# Minibinder mutations against Arsenophonus single-stranded DNA-binding protein

The target is the single-stranded DNA-binding protein of Arsenophonus.

Target sequence: MSNQNQCNFTGRIGKLDIRYIPSNDIFIPFTTFSLAISKSRKDSNGQWIDETTWINCKAFKKIAEYIEKHAQKGTFVRVTTAYQENKWTDKSGQQRISPEFLVNDIEILGNRKEKITLESQGKLNMPTTSQPTSNPIHQSDFEDQDIPF

Starting binder: QRKFSRLYRRLYEAIKEAYREGFDREEAQELYNMVLEIMKENEDDMSNEDFYDFFKMASFLERELEELQ

Predicted structure:
């Protein structure tokens, strides 16, 4: 029996890319997107602040097609995902690990573009935190794996 | 599905052996094409998790092919 691996999120789509793995006459389409997951809390001065966590999502097959047709940057979604790790060796020889969330289901909750309002308020309404990036992994972590995938 | 897990493991071992001995471009290309054909022909029968596993395998081979040029 397989262990459970289900992660559920709501959030707004950030960067969204439709990509392909090309080979001769075979193309494997997929969609990658970041998802901004925010919560509000009060700071010590009683002011509301937003804390945003970014996750990397990947979708294939019918789900990727659905996202391509119906979603865009700023779309508010609910996703059901499975946590995955993508490991590889980069061109400099460094071992890399990227946490990824494989989308098994998606529901569009709102398809409103998030507008940039920095000029009117002096603050960004868009998430200002950097998007998640792949992190180097320690060589010992990678040595338990015969090939880097 | 057990069918795709066994196929994945067999391909993984074949790629591991070839990589350890030093791919030539032709070997890497043949393995890459095989992985992509499996993904395309079995798209409707694979779970998302199986598909993602083969996707990572294909992505590795694509990167190796870039290095071998």
């Amino acid at each position: 029996m397989s262990n459970q691996n289900q992660c559920n999120f709501t959030g707004r789509i950030g960067k969204l890319d439709i990509r392909y793995i090309p080979s001769n006459d075979i193309f494997i389409p997929f969609t990658t997107f970041s998802l901004a997951i925010s919560k509000s809390r009060k700071d010590s001065n009683g002011q509301w602040i937003d804390e945003t966590t970014w996750i990397n999502c990947k979708a294939f097959k019918k789900i990727a097609e659905y996202i391509e047709k119906h979603a865009q940057k700023g779309t508010f979604v609910r996703v059901t995902t499975a946590y995955q790790e993508n490991k590889w060796t980069d061109k400099s020889g460094q071992q890399r690990i990227s946490p990824e969330f494989l989308v098994n289901d998606i529901e569009i909750l709102g398809n409103r573009k998030e507008k940039i309002t920095l000029e009117s308020q002096g603050k960004l309404n868009m998430p200002t935190t950097s998007q998640p990036t792949s992190n180097p992994i320690h060589q010992s972590d990678f040595e338990d794996q015969d090939i880097p995938f | 599905q057990r069918k795709f897990s066994r196929l994945y493991r067999r391909l993984y071992e074949a790629i591991k052996e070839a990589y350890r001995e030093g791919f030539d471009r032709e070997e890497a290309q043949e393995l890459y094409n095989m992985v992509l054909e499996i993904m395309k022909e079995n798209e409707d029968d694979m779970s998302n998790e199986d598909f993602y596993d083969f996707f990572k395998m294909a992505s590795f081979l694509e990167r190796e092919l870039e290095e071998l040029q």

All structures and outcomes here are computed predictions, not measurements.

## Trial 1: F51M

The F51M variant is predicted to bind more weakly than the starting binder, which remains the reference. In the binder's third helix, F51 packs against target I28, F60 and K61. The slimmer methionine misses I28, and binder E43 loses its backbone hydrogen bond to target K61, suggesting a looser fit.

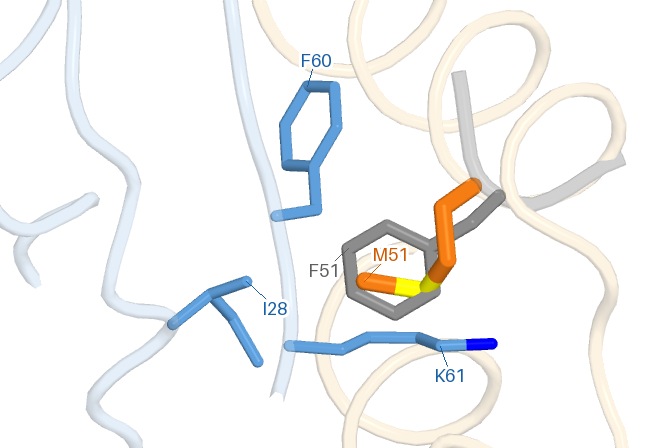
F51M beside target I28, F60 and K61, with the old side chain gray, the new one orange and target residues blue. Dashes in these pictures mark polar contacts in a single prediction; the text goes by what most predictions agree on, which may be fewer bonds.

## Trial 2: E43D, F55A, R63E

Together, E43D, F55A and R63E appear to compromise predicted binding severely. The variant cannot be placed reliably on the target. Alanine removes a ring that lay against target I21, F30, K58 and F60, but the other mutations alter contacts with target K61 and W88, so the cause is unresolved.

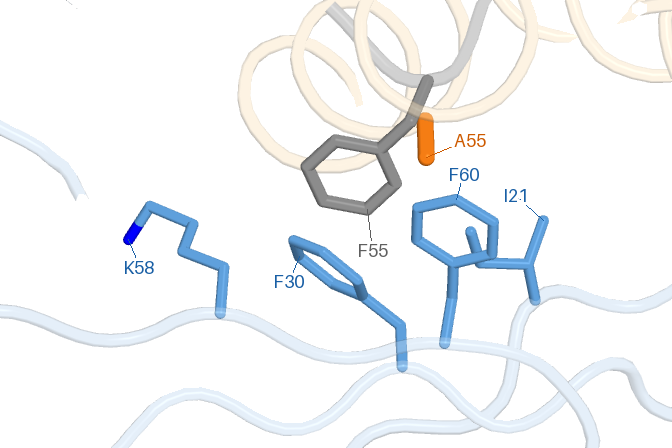
F55A with target I21, F30, K58 and F60.

## Trial 3: Y32R, F51L, F55H

Once Y32R, F51L and F55H are in the sequence, affinity is expected to be much lower. Binder R32 and H55 lack their predecessors' packing against target I21, and L51 misses target I28. Reduced coverage of both isoleucines may explain the combined effect.

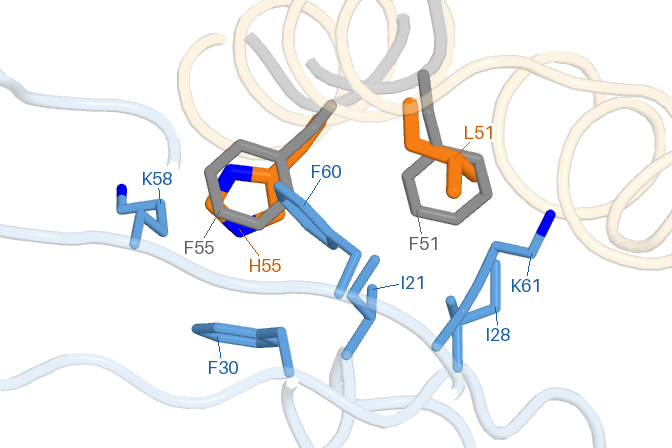
F55H and F51L with target I21, I28, F30, K58, F60 and K61.

## Trial 4: F51M, Y52W, M57L

Combining F51M, Y52W and M57L greatly weakens modelled binding. Tryptophan lacks the hydroxyl of binder Y52 and loses both the hydrogen bond to target E100 and packing against target L102. Binder M51 again misses target I28, and L57 leaves target F149. New polar contacts elsewhere evidently do not compensate.

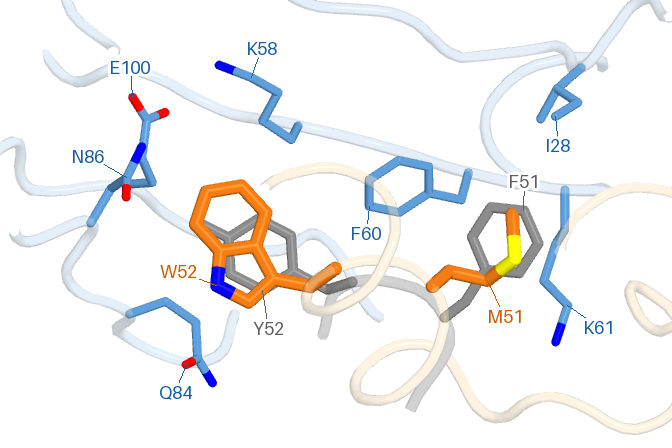
Y52W and F51M with target I28, K58, F60, Q84 and E100.

## Trial 5: Y32K, K40R, F55N, K56Q

The variant with Y32K, K40R, F55N and K56Q is expected to bind on par with the reference, which is retained. Binder N55 keeps only target F60, K32 loses target I21, R40 grazes the surface, and Q56 drops the hydrogen bond to target E85. New packing, including binder L36 against target I28, may offset these losses.

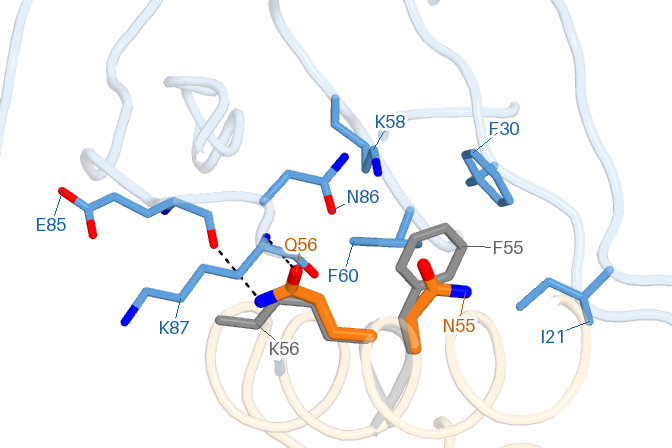
F55N and K56Q with target I21, F30, K58, F60, E85 and N86.

## Trial 6: F55Y

F55Y appears neutral in the prediction and is not kept. Tyrosine covers the same target residues, I21, F30, K58 and F60. Its hydroxyl seems to fit without finding a partner.

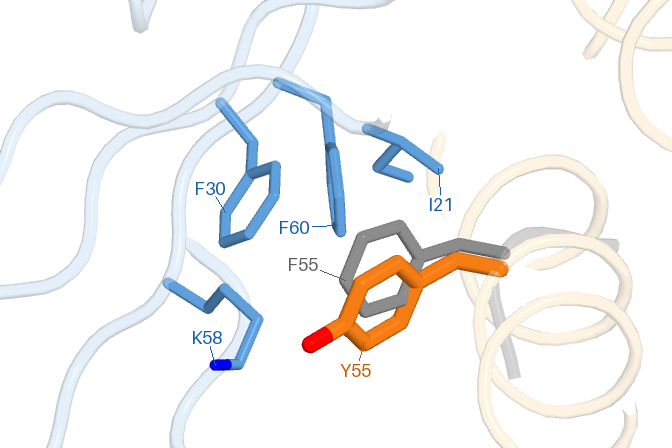
F55Y with target I21, F30, K58 and F60.

## Trial 7: N48Q, Y52L, E62D

With N48Q, Y52L and E62D in place, predicted affinity is far lower. No dependable binding mode emerges. Binder N48 and Y52 had hydrogen-bonded to target N104 and E100, while E62 was peripheral. A longer amide and a missing hydroxyl could each disturb this anchoring.

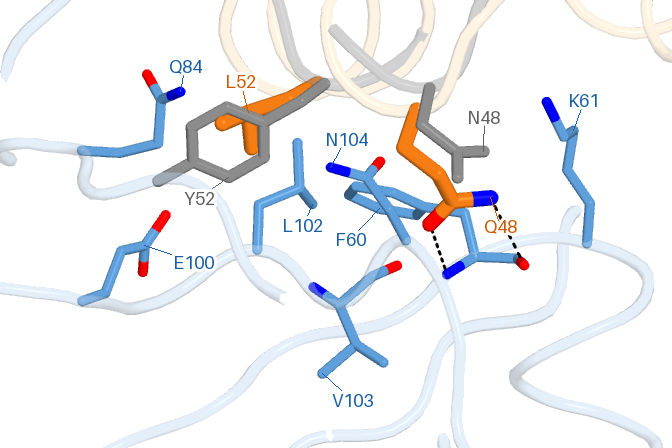
Y52L and N48Q with target F60, Q84, E100, L102 and N104.

## Trial 8: Y19A, L36P, M57N

Y19A, L36P and M57N together sharply weaken predicted binding. The binder's placement becomes uncertain. The original side chains packed against target I147 (binder Y19), I21 and I26 (binder L36), and F149 (binder M57). Proline may also distort the second helix.

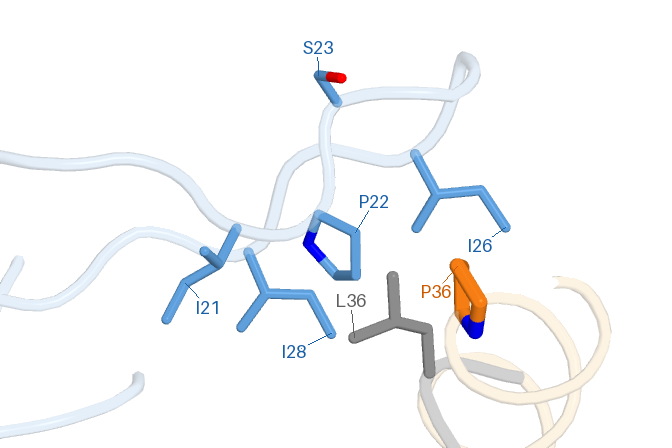
L36P with target I21, P22, I26 and I28.

## Trial 9: I15Y, L36F, E49L, Y52V

The I15Y, L36F, E49L and Y52V variant is predicted to bind much more weakly than the reference. It yields no trustworthy complex. Valine cannot reproduce binder Y52's hydrogen bond to target E100, and the added rings may crowd their surroundings, but none of these effects is isolated.

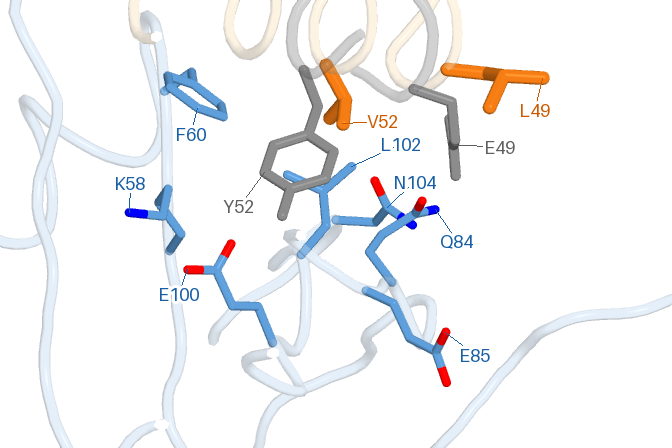
Y52V and E49L, overlaid on the earlier design's pose, with target K58, F60, Q84, E100 and L102.

## Trial 10: E43V, E49Q, F51M, K56Q

E43V, E49Q, F51M and K56Q jointly appear to boost predicted binding, and this variant becomes the reference. Binder E49 only brushed the target, whereas Q49 hydrogen-bonds to target Q84, plausibly helped by an amide's ability to both donate and accept. Binder V43 and Q56 preserve the hydrogen bonds to target K61 and E85. The gain comes despite binder Y32 disengaging and M51 missing target I28. Since F51M was unfavorable alone, its partners probably compensate for it.

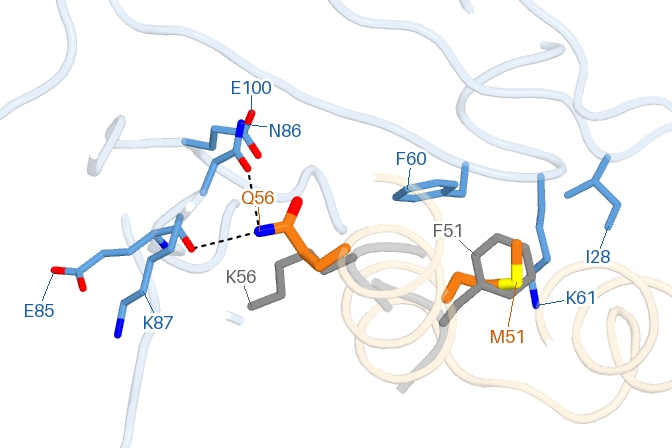
F51M and K56Q with target I28, F60, K61, E85 and N86.

## Trial 11: Y8F, L36S, Q49R, F60L

Once Y8F, L36S, Q49R and F60L are introduced, expected affinity is far lower. Binder R49 still hydrogen-bonds to target Q84, but the pose shifts. Binder positions 8, 12, 19 and 60 all lose contacts with the target's C-terminal I147–F149. Release of this hydrophobic tail is a likely contributor.

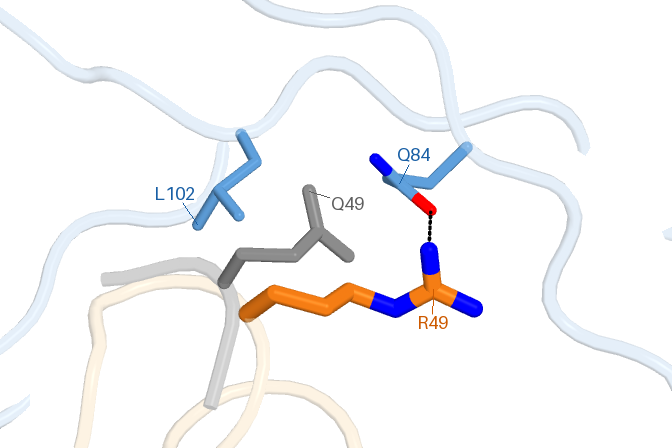
Q49R with target Q84 and L102.

## Trial 12: Y52L

Y52L greatly weakens computed binding. Leucine retains target F60, Q84 and L102 but loses target K58 and E100, including the hydrogen bond. Binder Q56 switches from target E85 to E100, apparently a poor substitute. This isolated mutation suggests that hydrophobicity alone cannot replace tyrosine's reach and hydroxyl.

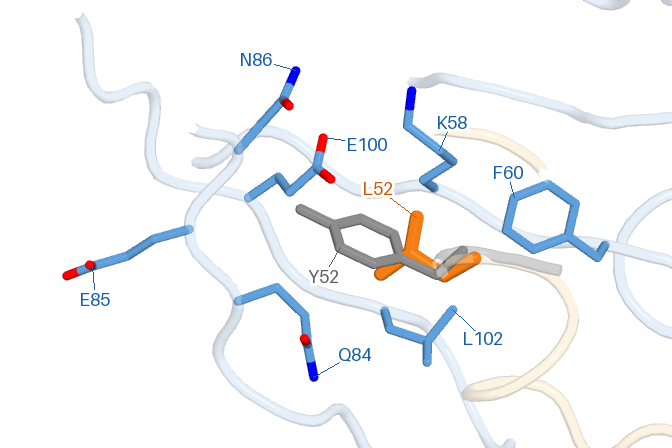
Y52L with target K58, F60, Q84, E100 and L102.

## Trial 13: S5R, Y32R, N48D, M57H

The variant carrying S5R, Y32R, N48D and M57H is expected to bind far more weakly than the reference. Binder positions 5 and 32 have no stable target contact before or after. Binder D48, lacking an amide donor, loses the hydrogen bond to target N104, while H57 leaves target F149 and other tail contacts loosen. Either site could be responsible.

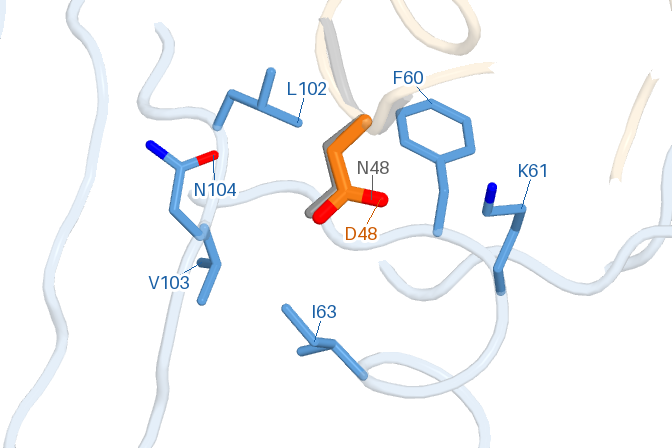
N48D with target L102, V103 and N104.

## Trial 14: D24S

D24S appears neutral for modelled binding and is not kept. This binder loop position stays clear of the target with either side chain. Binder Q56 loses its hydrogen bond to target E85, suggesting that this bond is dispensable.

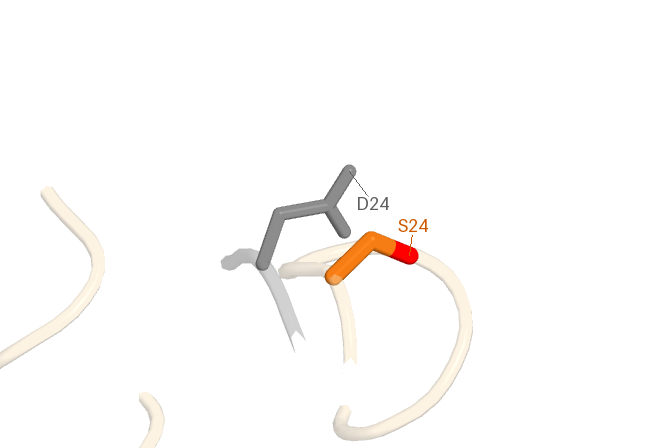
D24S, with no target residue near enough to be drawn.

## Trial 15: F55H

With F55H in the sequence, predicted affinity is higher, and the mutation joins the reference. The smaller, more polar ring keeps target I21, F30 and F60 but leaves K58, while binder M39 gains target I21. These contacts do not clearly explain the improvement. F55H also appeared in trial 3, so that loss probably reflects its partners or the earlier background.

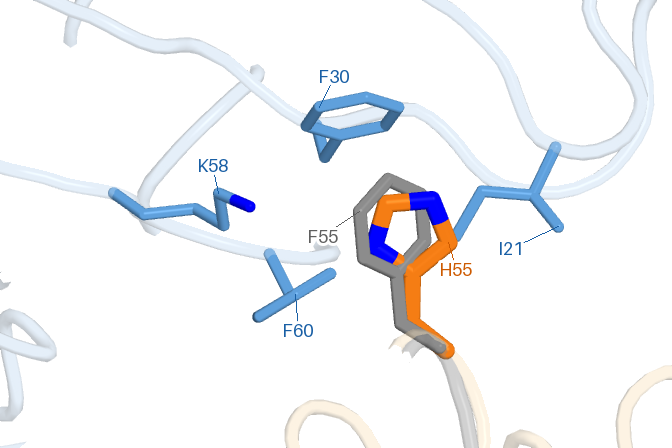
F55H with target I21, F30, K58 and F60.

## Trial 16: R20T, Y32L, M46S

R20T, Y32L and M46S together severely weaken predicted binding. No binding mode is well supported. Threonine cannot maintain binder R20's salt bridge with target D146. Binder Y32 was marginal, and M46 bonded to target K61 through its backbone, which serine might reposition. The individual contributions remain unknown.

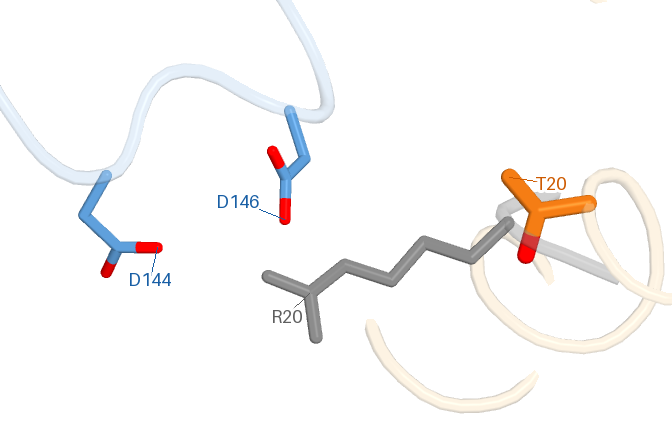
R20T, overlaid on the earlier design's pose, with target D144 and D146.

## Trial 17: Y52A

The Y52A variant is predicted to bind more weakly than the reference. Alanine keeps target F60 and L102 but loses target K58, Q84 and the E100 hydrogen bond, again pointing to a need for tyrosine. The contacts do not explain why the penalty is milder than for leucine, which was tested in a different background.

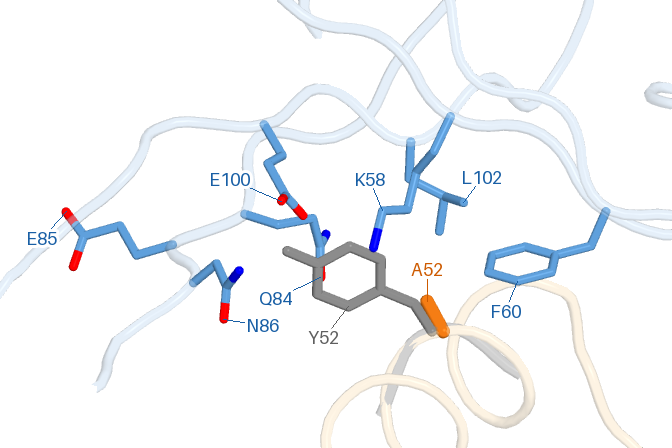
Y52A with target K58, F60, Q84, E100 and L102.

## Trial 18: Q1S, M39F, K40R

Q1S, M39F and K40R together appear to boost predicted binding, and all enter the reference. Binder position 1 remains off the interface. Binder F39 spans target I21 and I28, where methionine reached only I21. Binder R40 trades lysine's contact with target F27 for packing against target S23 and I26 and a salt bridge with target D25. Broader hydrophobic coverage and charge pairing are both plausible causes. Binder R20 loses its salt bridge to target D146, which therefore seems nonessential.

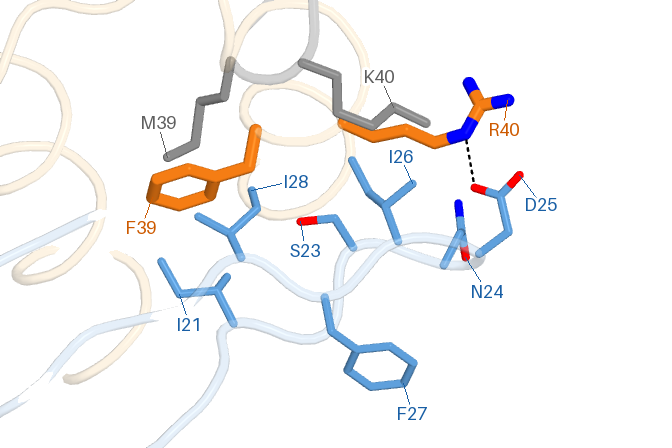
K40R and M39F with target I21, S23, D25, I26 and I28.

## Trial 19: Y8I, R40E, Q49D

Once Y8I, R40E and Q49D are present, affinity is predicted to be much lower. Binder E40 hydrogen-bonds to target N24 but loses the salt bridge, placing like charge near target D25. Binder D49 loses the hydrogen bond to target Q84, and I8 gives up a faint contact with target F149. The acidic substitutions are the likelier causes, though neither is tested alone.

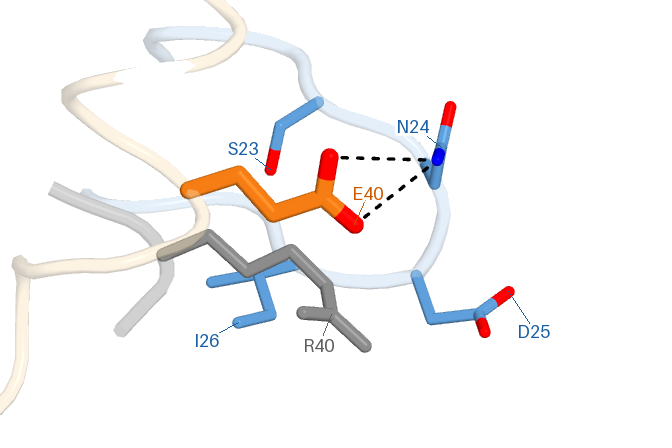
R40E with target S23, N24, D25 and I26.

## Final design

The best design comes from trial 18 and carries Q1S, M39F, K40R, E43V, E49Q, F51M, F55H and K56Q. It is predicted to bind far better than the starting binder, with a confidently modelled interface.

Final binder: SRKFSRLYRRLYEAIKEAYREGFDREEAQELYNMVLEIFRENVDDMSNQDMYDFHQMASFLERELEELQ

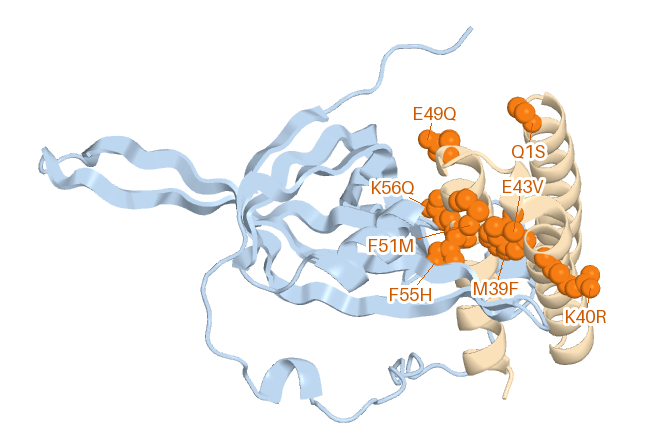
The final complex, with the target pale blue, the binder pale orange and side chains that differ from the start as orange spheres.

## What the predictions favor

The clearest preference is for tyrosine at binder position 52, packing across target K58, F60, Q84 and L102 and hydrogen-bonding to target E100. Histidine is favored at binder position 55, against target I21, F30 and F60, although phenylalanine and tyrosine also fit.

Evidence from combined mutations favors neutral amides at binder positions 48 and 49, facing target N104 and Q84, an aromatic ring at 39 over target I21 and I28, and arginine at 40 beside target D25. The backbone at binder positions 43 and 46 holds target K61. Binder Y12, Y19, M57 and F60 supply large hydrophobic surfaces for the target's I147–F149 tail, with binder K16 pairing with target D146.

The predictions argue against aliphatic residues at binder position 52 and against F51M on its own. Less conclusively, they disfavor acidic residues at 40, 48 and 49, proline within the second helix, and smaller or more polar side chains around the target's tail.